Interviewer: The target is methylated-DNA-(protein)-cysteine S-methyltransferase from Luminiphilus syltensis.

Target sequence: MSTLLDPTRVHTVVARIPEGRVASYGQIAELAGYPRRARWIGKVLSAIPSDSALPWHRVIASSGQITCPRAQDAAQRLKAEGVSVSKRRVSLTRYRWQP

Starting nanobody, numbered sequentially: QVQLVESGGGLVQAGGSLRLSCTASGYSFTVGTMAWYRQAPGKERELVAAISRSGSTYYADSVKGRFTISRDNTKNTVSLQMDSLKPEDTAVYYCNAYVRFRGSGVSGSFWGQGTQVTVSS

The two are predicted to dock like this:
Amino acid sequence: MSTLLDPTRVHTVVARIPEGRVASYGQIAELAGYPRRARWIGKVLSAIPSDSALPWHRVIASSGQITCPRAQDAAQRLKAEGVSVSKRRVSLTRYRWQP
Amino acid sequence: QVQLVESGGGLVQAGGSLRLSCTASGYSFTVGTMAWYRQAPGKERELVAAISRSGSTYYADSVKGRFTISRDNTKNTVSLQMDSLKPEDTAVYYCNAYVRFRGSGVSGSFWGQGTQVTVSS
């Protein structure tokens, strides 16, 4: 059976990120079973509607930068959760999700 | 299913006050951060204030000192006391809540339908 890229596996992992925590695209890729597919994770998350219950805003670049097209919305959501955001950057040292 | 119900909007003169309230109802969840957003005609929705379950607060710079967010964890209610209102505060105000469902541990974000606040000069 060939392995297919399944966005619902990505959604399931992202739904587990607690408020006030963030994960990198690479971390989500590994947890979803698609190691080294971080670019594809970005495509999956960008397709999620802005008003979705899924916490797409908690996924950021490994540099700590908020790089998604909805970066201002994502930054506001993270600030509401008590995450310090400066110039669209979040400290992964301080806020990384450790499941 | 989680349902958020806002109340307390209305028409008020500049310098006046309003108190918004929002209750999260449903079954088998705990409520985390609750927030108020607002959206004026032709503008993007913006975060106004937020409060964590433990009571830590955030305020947008435009409302600091005038608005106070509070919550009642026993009723899952968030309130926004809005004092010294300005015409620029005119918007639809939306309640937002993050929840965690018992059993699954899955989190989700839910929105109310909004309540209109109009501040006349």
């Amino acid at each position: 059976m060939s392995t297919l890229l399944d966005p619902t596996r990505v959604h399931t992992v992202v739904a587990r990120i607690p408020e006030g925590r963030v994960a990198s695209y690479g971390q989500i890729a590994e947890l979803a079973g698609y190691p080294r597919r971080a670019r594809w994770i970005g495509k999956v998350l960008s397709a999620i509607p802005s008003d979705s219950a899924l916490p797409w805003h908690r996924v950021i670049a490994s540099s700590g930068q908020i790089t998604c097209p909805r970066a201002q919305d994502a930054a506001q959501r993270l600030k509401a959760e008590g995450v310090s955001v400066s110039k669209r950057r979040v400290s992964l040292t301080r806020y990384r999700w450790q499941p | 299913q989680v349902q958020l119900v806002e109340s307390g909007g209305g028409l008020v003169q500049a310098g006046g006050s309003l108190r918004l309230s929002c209750t999260a109802s449903g079954y088998s969840f705990t409520v985390g951060t609750m927030a108020w957003y607002r959206q004026a005609p032709g503008k993007e929705r913006e975060l106004v204030a937020a409060i964590s379950r433990s009571g830590s607060t955030y305020y947008a710079d435009s409302v600091k000192g005038r608005f106070t967010i509070s919550r009642d964890n026993t009723k899952n209610t968030v309130s926004l006391q809005m004092d010294s209102l300005k015409p620029e505060d005119t918007a639809v105000y939306y309640c937002n809540a993050y929840v965690r469902f018992r059993g699954s541990g899955v989190s989700g974000s839910f929105w109310g339908q909004g309540t209109q606040v109009t501040v006349s000069s």

Designer: All structures and binding effects here are computed, not measured.

Interviewer: Might the variant with Y98R and S107A, both in CDR3, bind more poorly?

Designer: Yes, much poorer binding is predicted. The binder's Tyr98 packs against the target's His57, Arg58 and Glu81, while Ser107 hydrogen-bonds to the target backbone at Ala15 and Ile17. The variant has no reliable placement. Arginine may repel Arg58, and alanine lacks serine's hydroxyl.

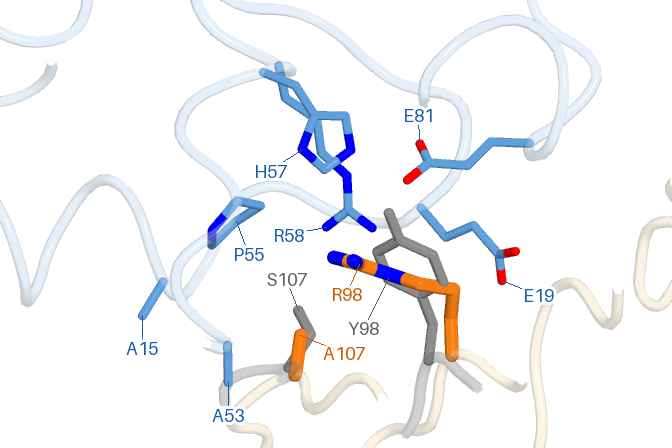
Y98R and S107A near target Ala15, His57, Arg58 and Glu81, with old side chains gray, new ones orange and target residues blue. Each close-up shows one of several predicted models, with close polar atoms joined by dashes; some don't hold up in repeat predictions, and the text doesn't count them.

Interviewer: Does Y98W with S107L and S109N outperform the starting design?

Designer: No, it is predicted to underperform, with an uncertain pose. Ser109, also in CDR3, pairs backbone to backbone with target Ala53. All three side chains grow, perhaps crowding the loop, and leucine cannot replace serine's side-chain hydrogen bonds.

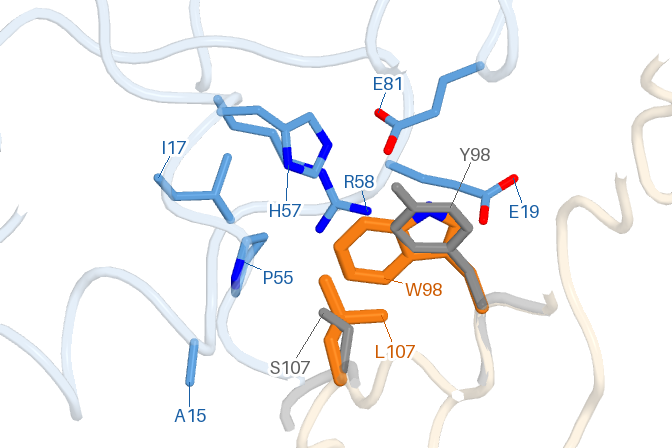
Y98W and S107L overlaid on the earlier pose, near target Ala15, Ile17 and Arg58.

Interviewer: What would you expect from T33R, in CDR1?

Designer: Much weaker binding, probably. Thr33 hydrogen-bonds to target Glu19 through both backbone and side chain. Arginine might seem a natural partner for glutamate, yet no dependable pose emerges, suggesting that a short side chain matters more than opposite charge.

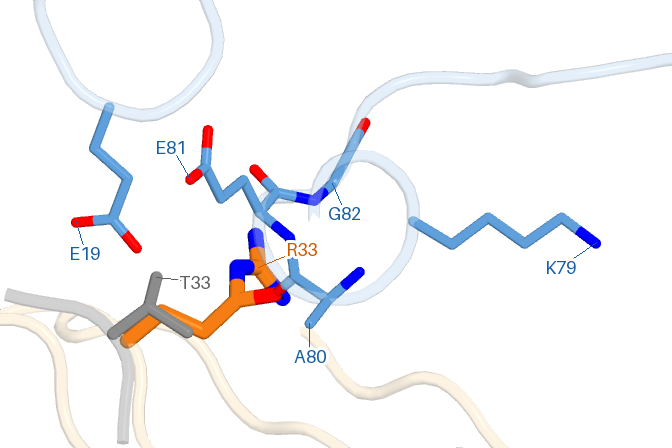
T33R near target Glu19, Ala80 and Glu81.

Interviewer: Might T33D, Y58N and V106Y together weaken binding?

Designer: Yes, a large loss is expected, and the pose is unresolved. Aspartate would face the like charge of target Glu19. The other substitutions replace residues that pack: Tyr58 in CDR2 against target Lys79, and Val106 in CDR3 against target Ala15. Any could be responsible.

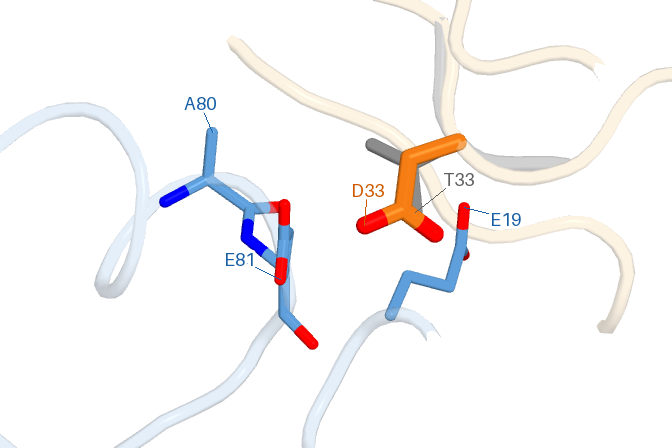
T33D overlaid on the earlier pose, near target Glu19, Ala80 and Glu81.

Interviewer: Does S28T in CDR1 with S104T in CDR3 outperform the starting design?

Designer: Yes, it is predicted to, and becomes the working design. Each substitution adds a methyl group, but neither position holds a steady contact before or after, so the contacts don't explain the gain.

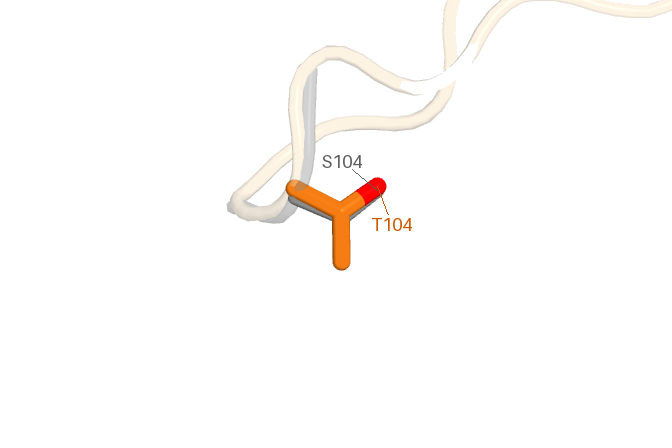
S104T, with no target residue close enough to draw.

Interviewer: What would you expect from Y98I, G105T and S109W?

Designer: Far weaker binding, likely, with no credible placement. Tyr98 now packs on target Glu81, Gly105 in CDR3 grazes Ala15, and Ser109 still pairs with Ala53. Isoleucine offers nothing polar to a charged patch, and the other two substitutions may add too much bulk.

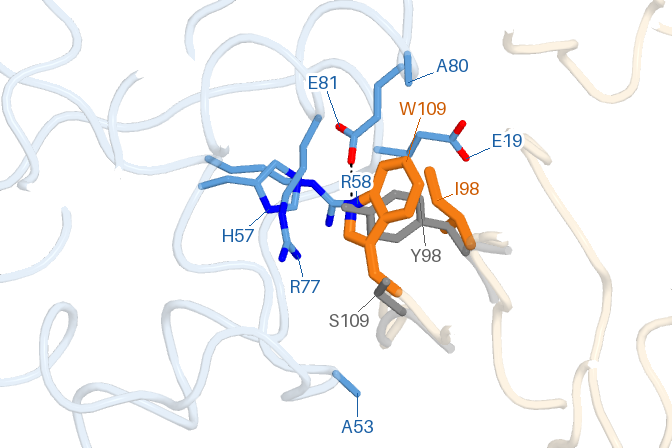
S109W and Y98I near target Ala53, Arg58 and Glu81.

Interviewer: Might T33S with Y98K bind more poorly?

Designer: Yes, much more poorly in the prediction, which settles on no pose. Serine keeps a hydroxyl for target Glu19, so I suspect the lysine, which could pair with Glu81 but also sits near Arg58. Neither substitution is isolated, though.

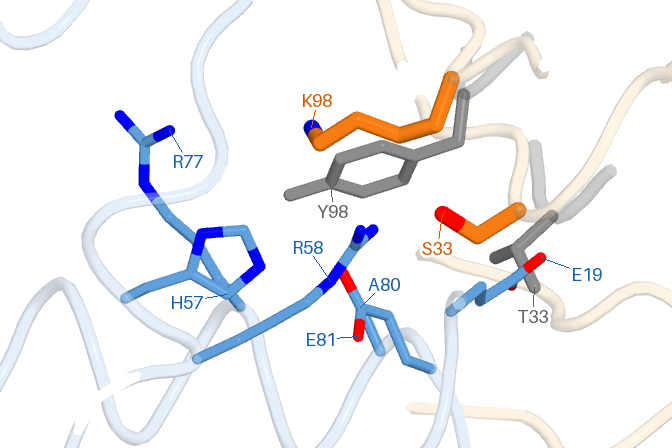
Y98K and T33S near target Glu19, Arg58 and Glu81.

Interviewer: Does S107R with G108D, both in CDR3, outperform the working design?

Designer: No, it is predicted to fall far short, without a clear binding mode. Ser107 here bonds to target Arg58 as well as Ala15 and Ile17, so arginine would probably meet crowding and repulsion. Aspartate replaces a flexible glycine that only brushes Ala53.

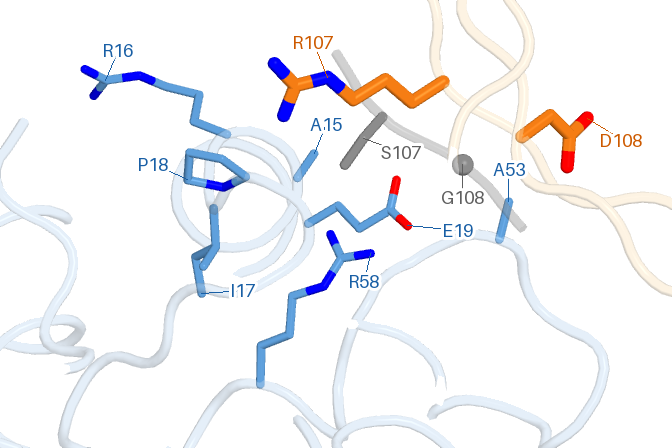
S107R and G108D near target Ala15, Ile17, Ala53 and Arg58.

Interviewer: What would you expect from Y98R, G105M and G108K?

Designer: Much weaker binding, probably, and again no trustworthy pose. Positive charge returns near target Arg58, while the glycines skimming Ala15 and Ala53 gain long side chains that may not fit.

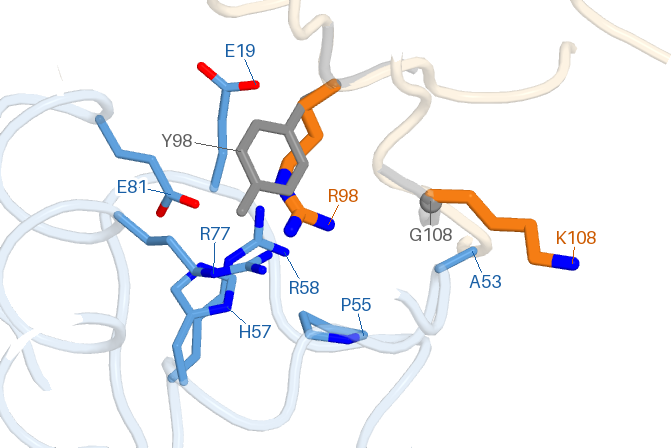
Y98R and G108K overlaid on the earlier pose, near target Ala53, Arg58 and Glu81.

Interviewer: Might S109G bind more poorly?

Designer: No, it should bind better, and it joins the working design. The backbone bond to target Ala53 survives, since it needs no side chain. Tyr98 trades packing on Glu81 for packing on Pro55 and a hydrogen bond to Arg77, and Thr33 now rests against Ala80. Ser107 loses its side-chain bonds to Ala15 and Ile17. Glycine plausibly lets the loop settle differently.

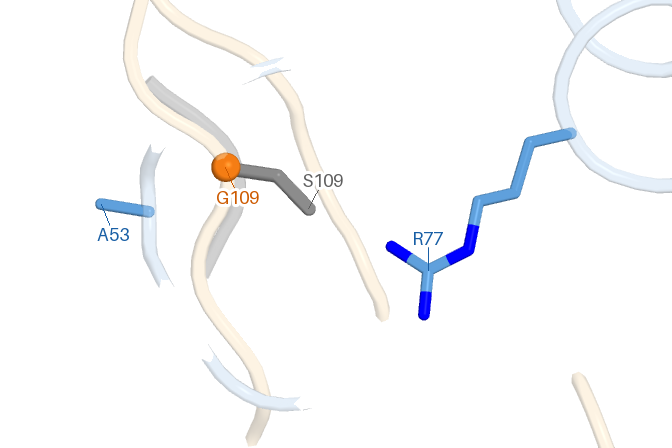
S109G near target Ala53 and Arg77.

Interviewer: Does G105S with G109I outperform the working design?

Designer: No, it is expected to do far worse, and its placement is uncertain. Gly105 lightly touches target Ala15 and Arg16, and Gly109 bonds to Ala53. Branched isoleucine may obstruct that backbone approach, though serine could contribute to the loss.

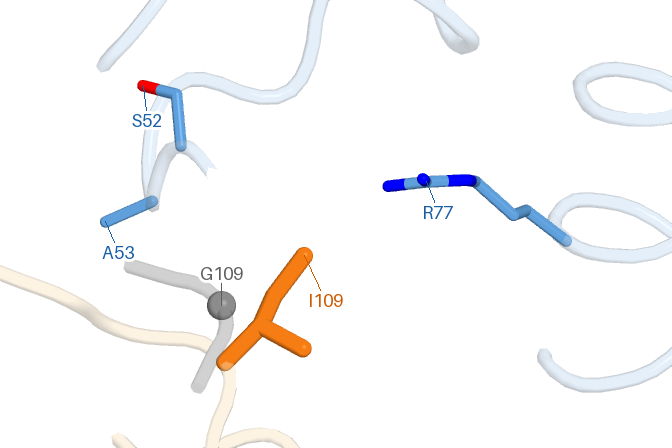
G109I near target Ser52, Ala53 and Arg77.

Interviewer: What would you expect from T33I, Y58W and F110L?

Designer: Far weaker binding, likely, with no convincing pose. Isoleucine removes the hydroxyl that bonds to target Glu19. Tryptophan enlarges the ring lying against Lys79, and leucine replaces the CDR3 ring packed on Ala53. Their effects can't be separated.

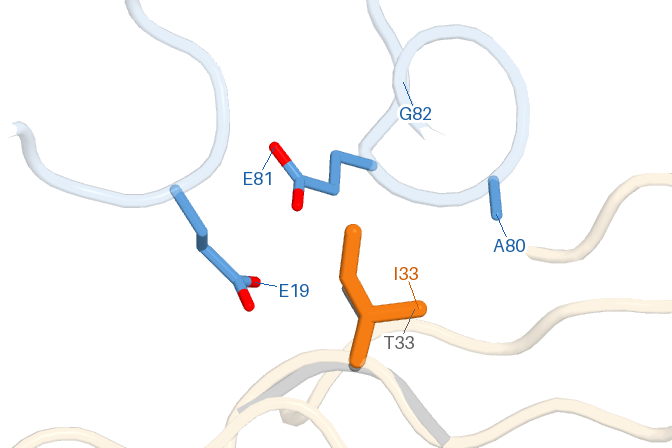
T33I overlaid on the earlier pose, near target Glu19 and Ala80.

Interviewer: Might G105P with G109S bind more poorly?

Designer: Yes, much poorer binding is expected. Pro105 still grazes target Ala15 and Arg16, and Ser109 keeps the Ala53 bond. However, Tyr98 loses Pro55 and Arg77, and Phe110 leaves Ala53. Restoring serine may undo the earlier rearrangement, and proline may stiffen the loop.

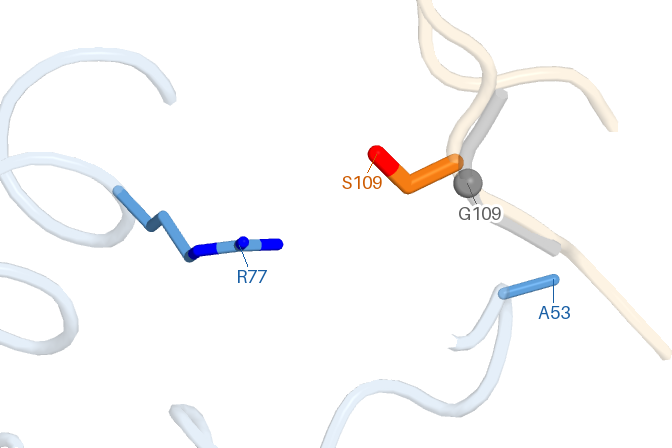
G109S near target Ala53 and Arg77.

Interviewer: Does G109H alone outperform the working design?

Designer: No, it is predicted to underperform badly, and no firm pose remains. This single substitution suggests there is little room for a ring where the binder's backbone meets target Ala53.

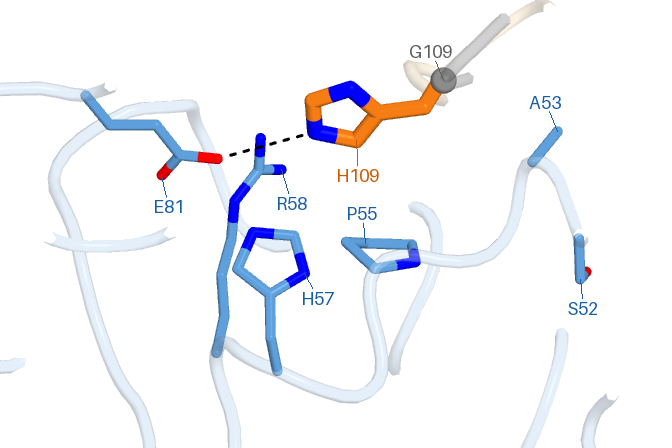
G109H near target Ser52, Ala53 and Pro55.

Interviewer: What would you expect from G32Y, in CDR1, with Y98D?

Designer: Much weaker binding, probably, with the pose undetermined. Gly32 sits at the edge of target Glu19, where tyrosine may not fit. Aspartate gives up the ring that packs on Pro55 and His57 and the hydroxyl that bonds to Arg77. Its charge could suit Arg58, but it may be too short.

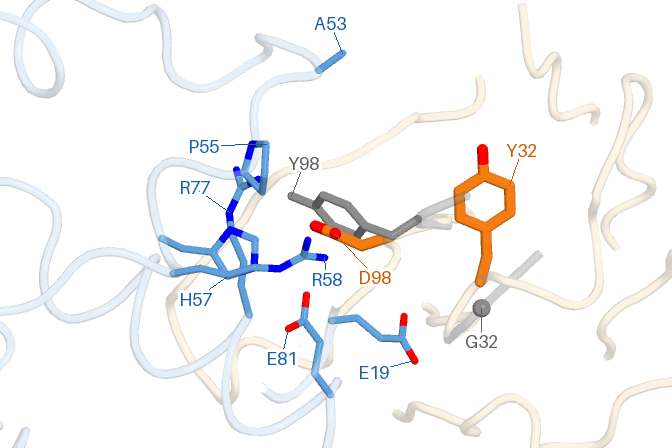
Y98D and G32Y overlaid on the earlier pose, near target Glu19, Arg58 and Arg77.

Interviewer: Might G32H, T33H and Y98Q together weaken binding?

Designer: Yes, greatly, according to the prediction, which finds no reliable placement. Two histidines may crowd target Glu19 and disturb the bonds Thr33 makes there. Glutamine replaces the packed Tyr98 ring without offering the target's arginines an opposite charge.

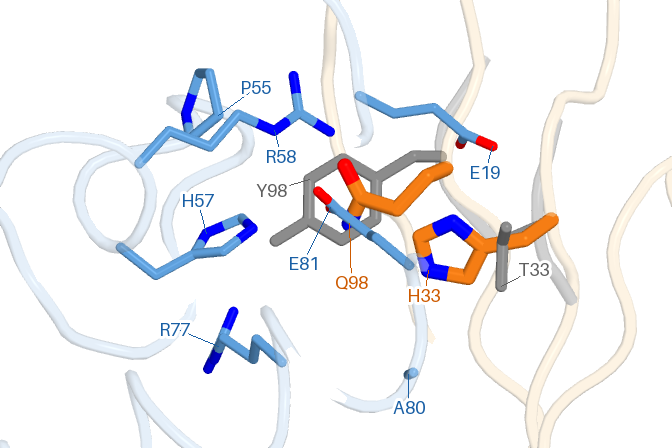
Y98Q and T33H overlaid on the earlier pose, near target Glu19, Arg58 and Arg77.

Interviewer: Does S52P with Y98E and S107N outperform the working design?

Designer: Yes, it is predicted to, and all three are kept. Glu98 exchanges tyrosine's contacts for a salt bridge with target Arg58, despite the like charge of Glu81 nearby. Asn107 gives up serine's bond to Arg58, keeps the backbone pairing with Ala15, and adds side-chain bonds to the backbone of Ala15, Arg16 and Ile17. Framework Arg45 gains a backbone hydrogen bond with target Gln76. Position 52, in CDR2, has no steady contact either way. The new polar contacts plausibly help, but no substitution can take sole credit.

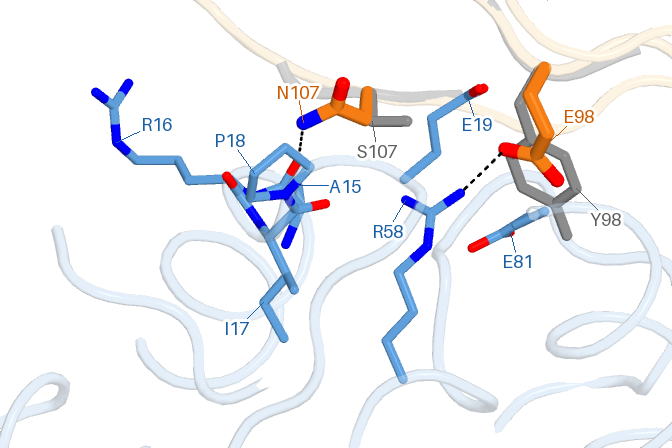
S107N and Y98E near target Ala15, Arg16, Ile17, Arg58 and Glu81.

Interviewer: What would you expect from N107D?

Designer: Far weaker binding, likely, with no dependable pose. Aspartate is about the same size as asparagine but cannot donate side-chain hydrogen bonds. The target backbone from Ala15 to Ile17 probably presents carbonyl oxygens that need a donor.

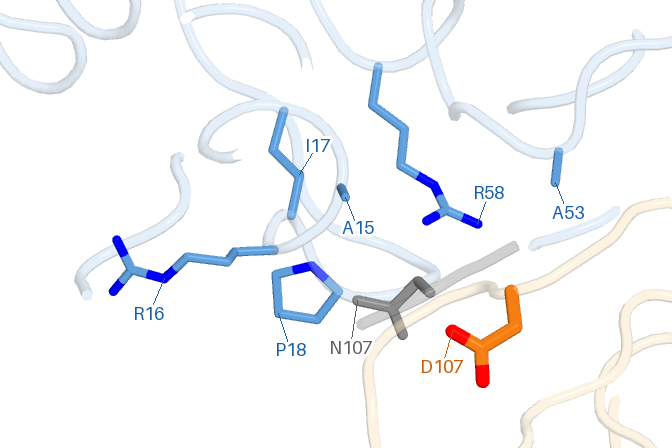
N107D near target Ala15, Arg16 and Ile17.

Interviewer: Which design comes out best overall?

Designer: The one carrying S28T, S52P, Y98E, S104T, S107N and S109G. It is predicted to bind far better than the start, with a confidently modelled interface.

Its sequence: QVQLVESGGGLVQAGGSLRLSCTASGYTFTVGTMAWYRQAPGKERELVAAIPRSGSTYYADSVKGRFTISRDNTKNTVSLQMDSLKPEDTAVYYCNAEVRFRGTGVNGGFWGQGTQVTVSS

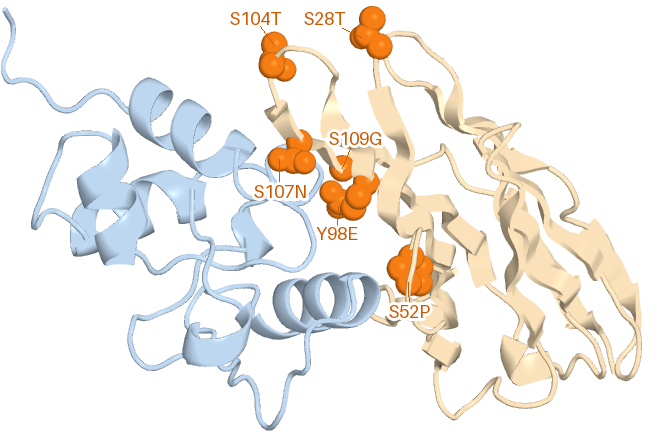
The final complex, with the target pale blue, the binder pale orange and side chains that differ from the start as orange spheres.

Interviewer: What does this target want from a binder?

Designer: The predictions favor short, well-placed polar side chains and a close backbone fit. Binder position 33 suits threonine, bonding to target Glu19. Position 107 suits a compact hydrogen-bond donor, such as asparagine, for the backbone from Ala15 to Ile17, with Thr104 adding a backbone bond to Arg16. Position 98 does best in the design where glutamate reaches Arg58. Position 109 favors glycine against Ala53, with Phe110 packing alongside.

The framework contributes too, although those positions are never varied: Arg45 forms a salt bridge with target Asp73 and bonds to Gln76, while Leu47 packs on Gln76 and Ala80, joined at Ala80 by Ala50 of CDR2.

The predictions argue against arginine at binder position 33, aspartate at 107 and bulk at 109. Positive charge at 98 and replacing the glycines at 32, 105 or 108 also look unfavorable, though that evidence comes only from combined substitutions.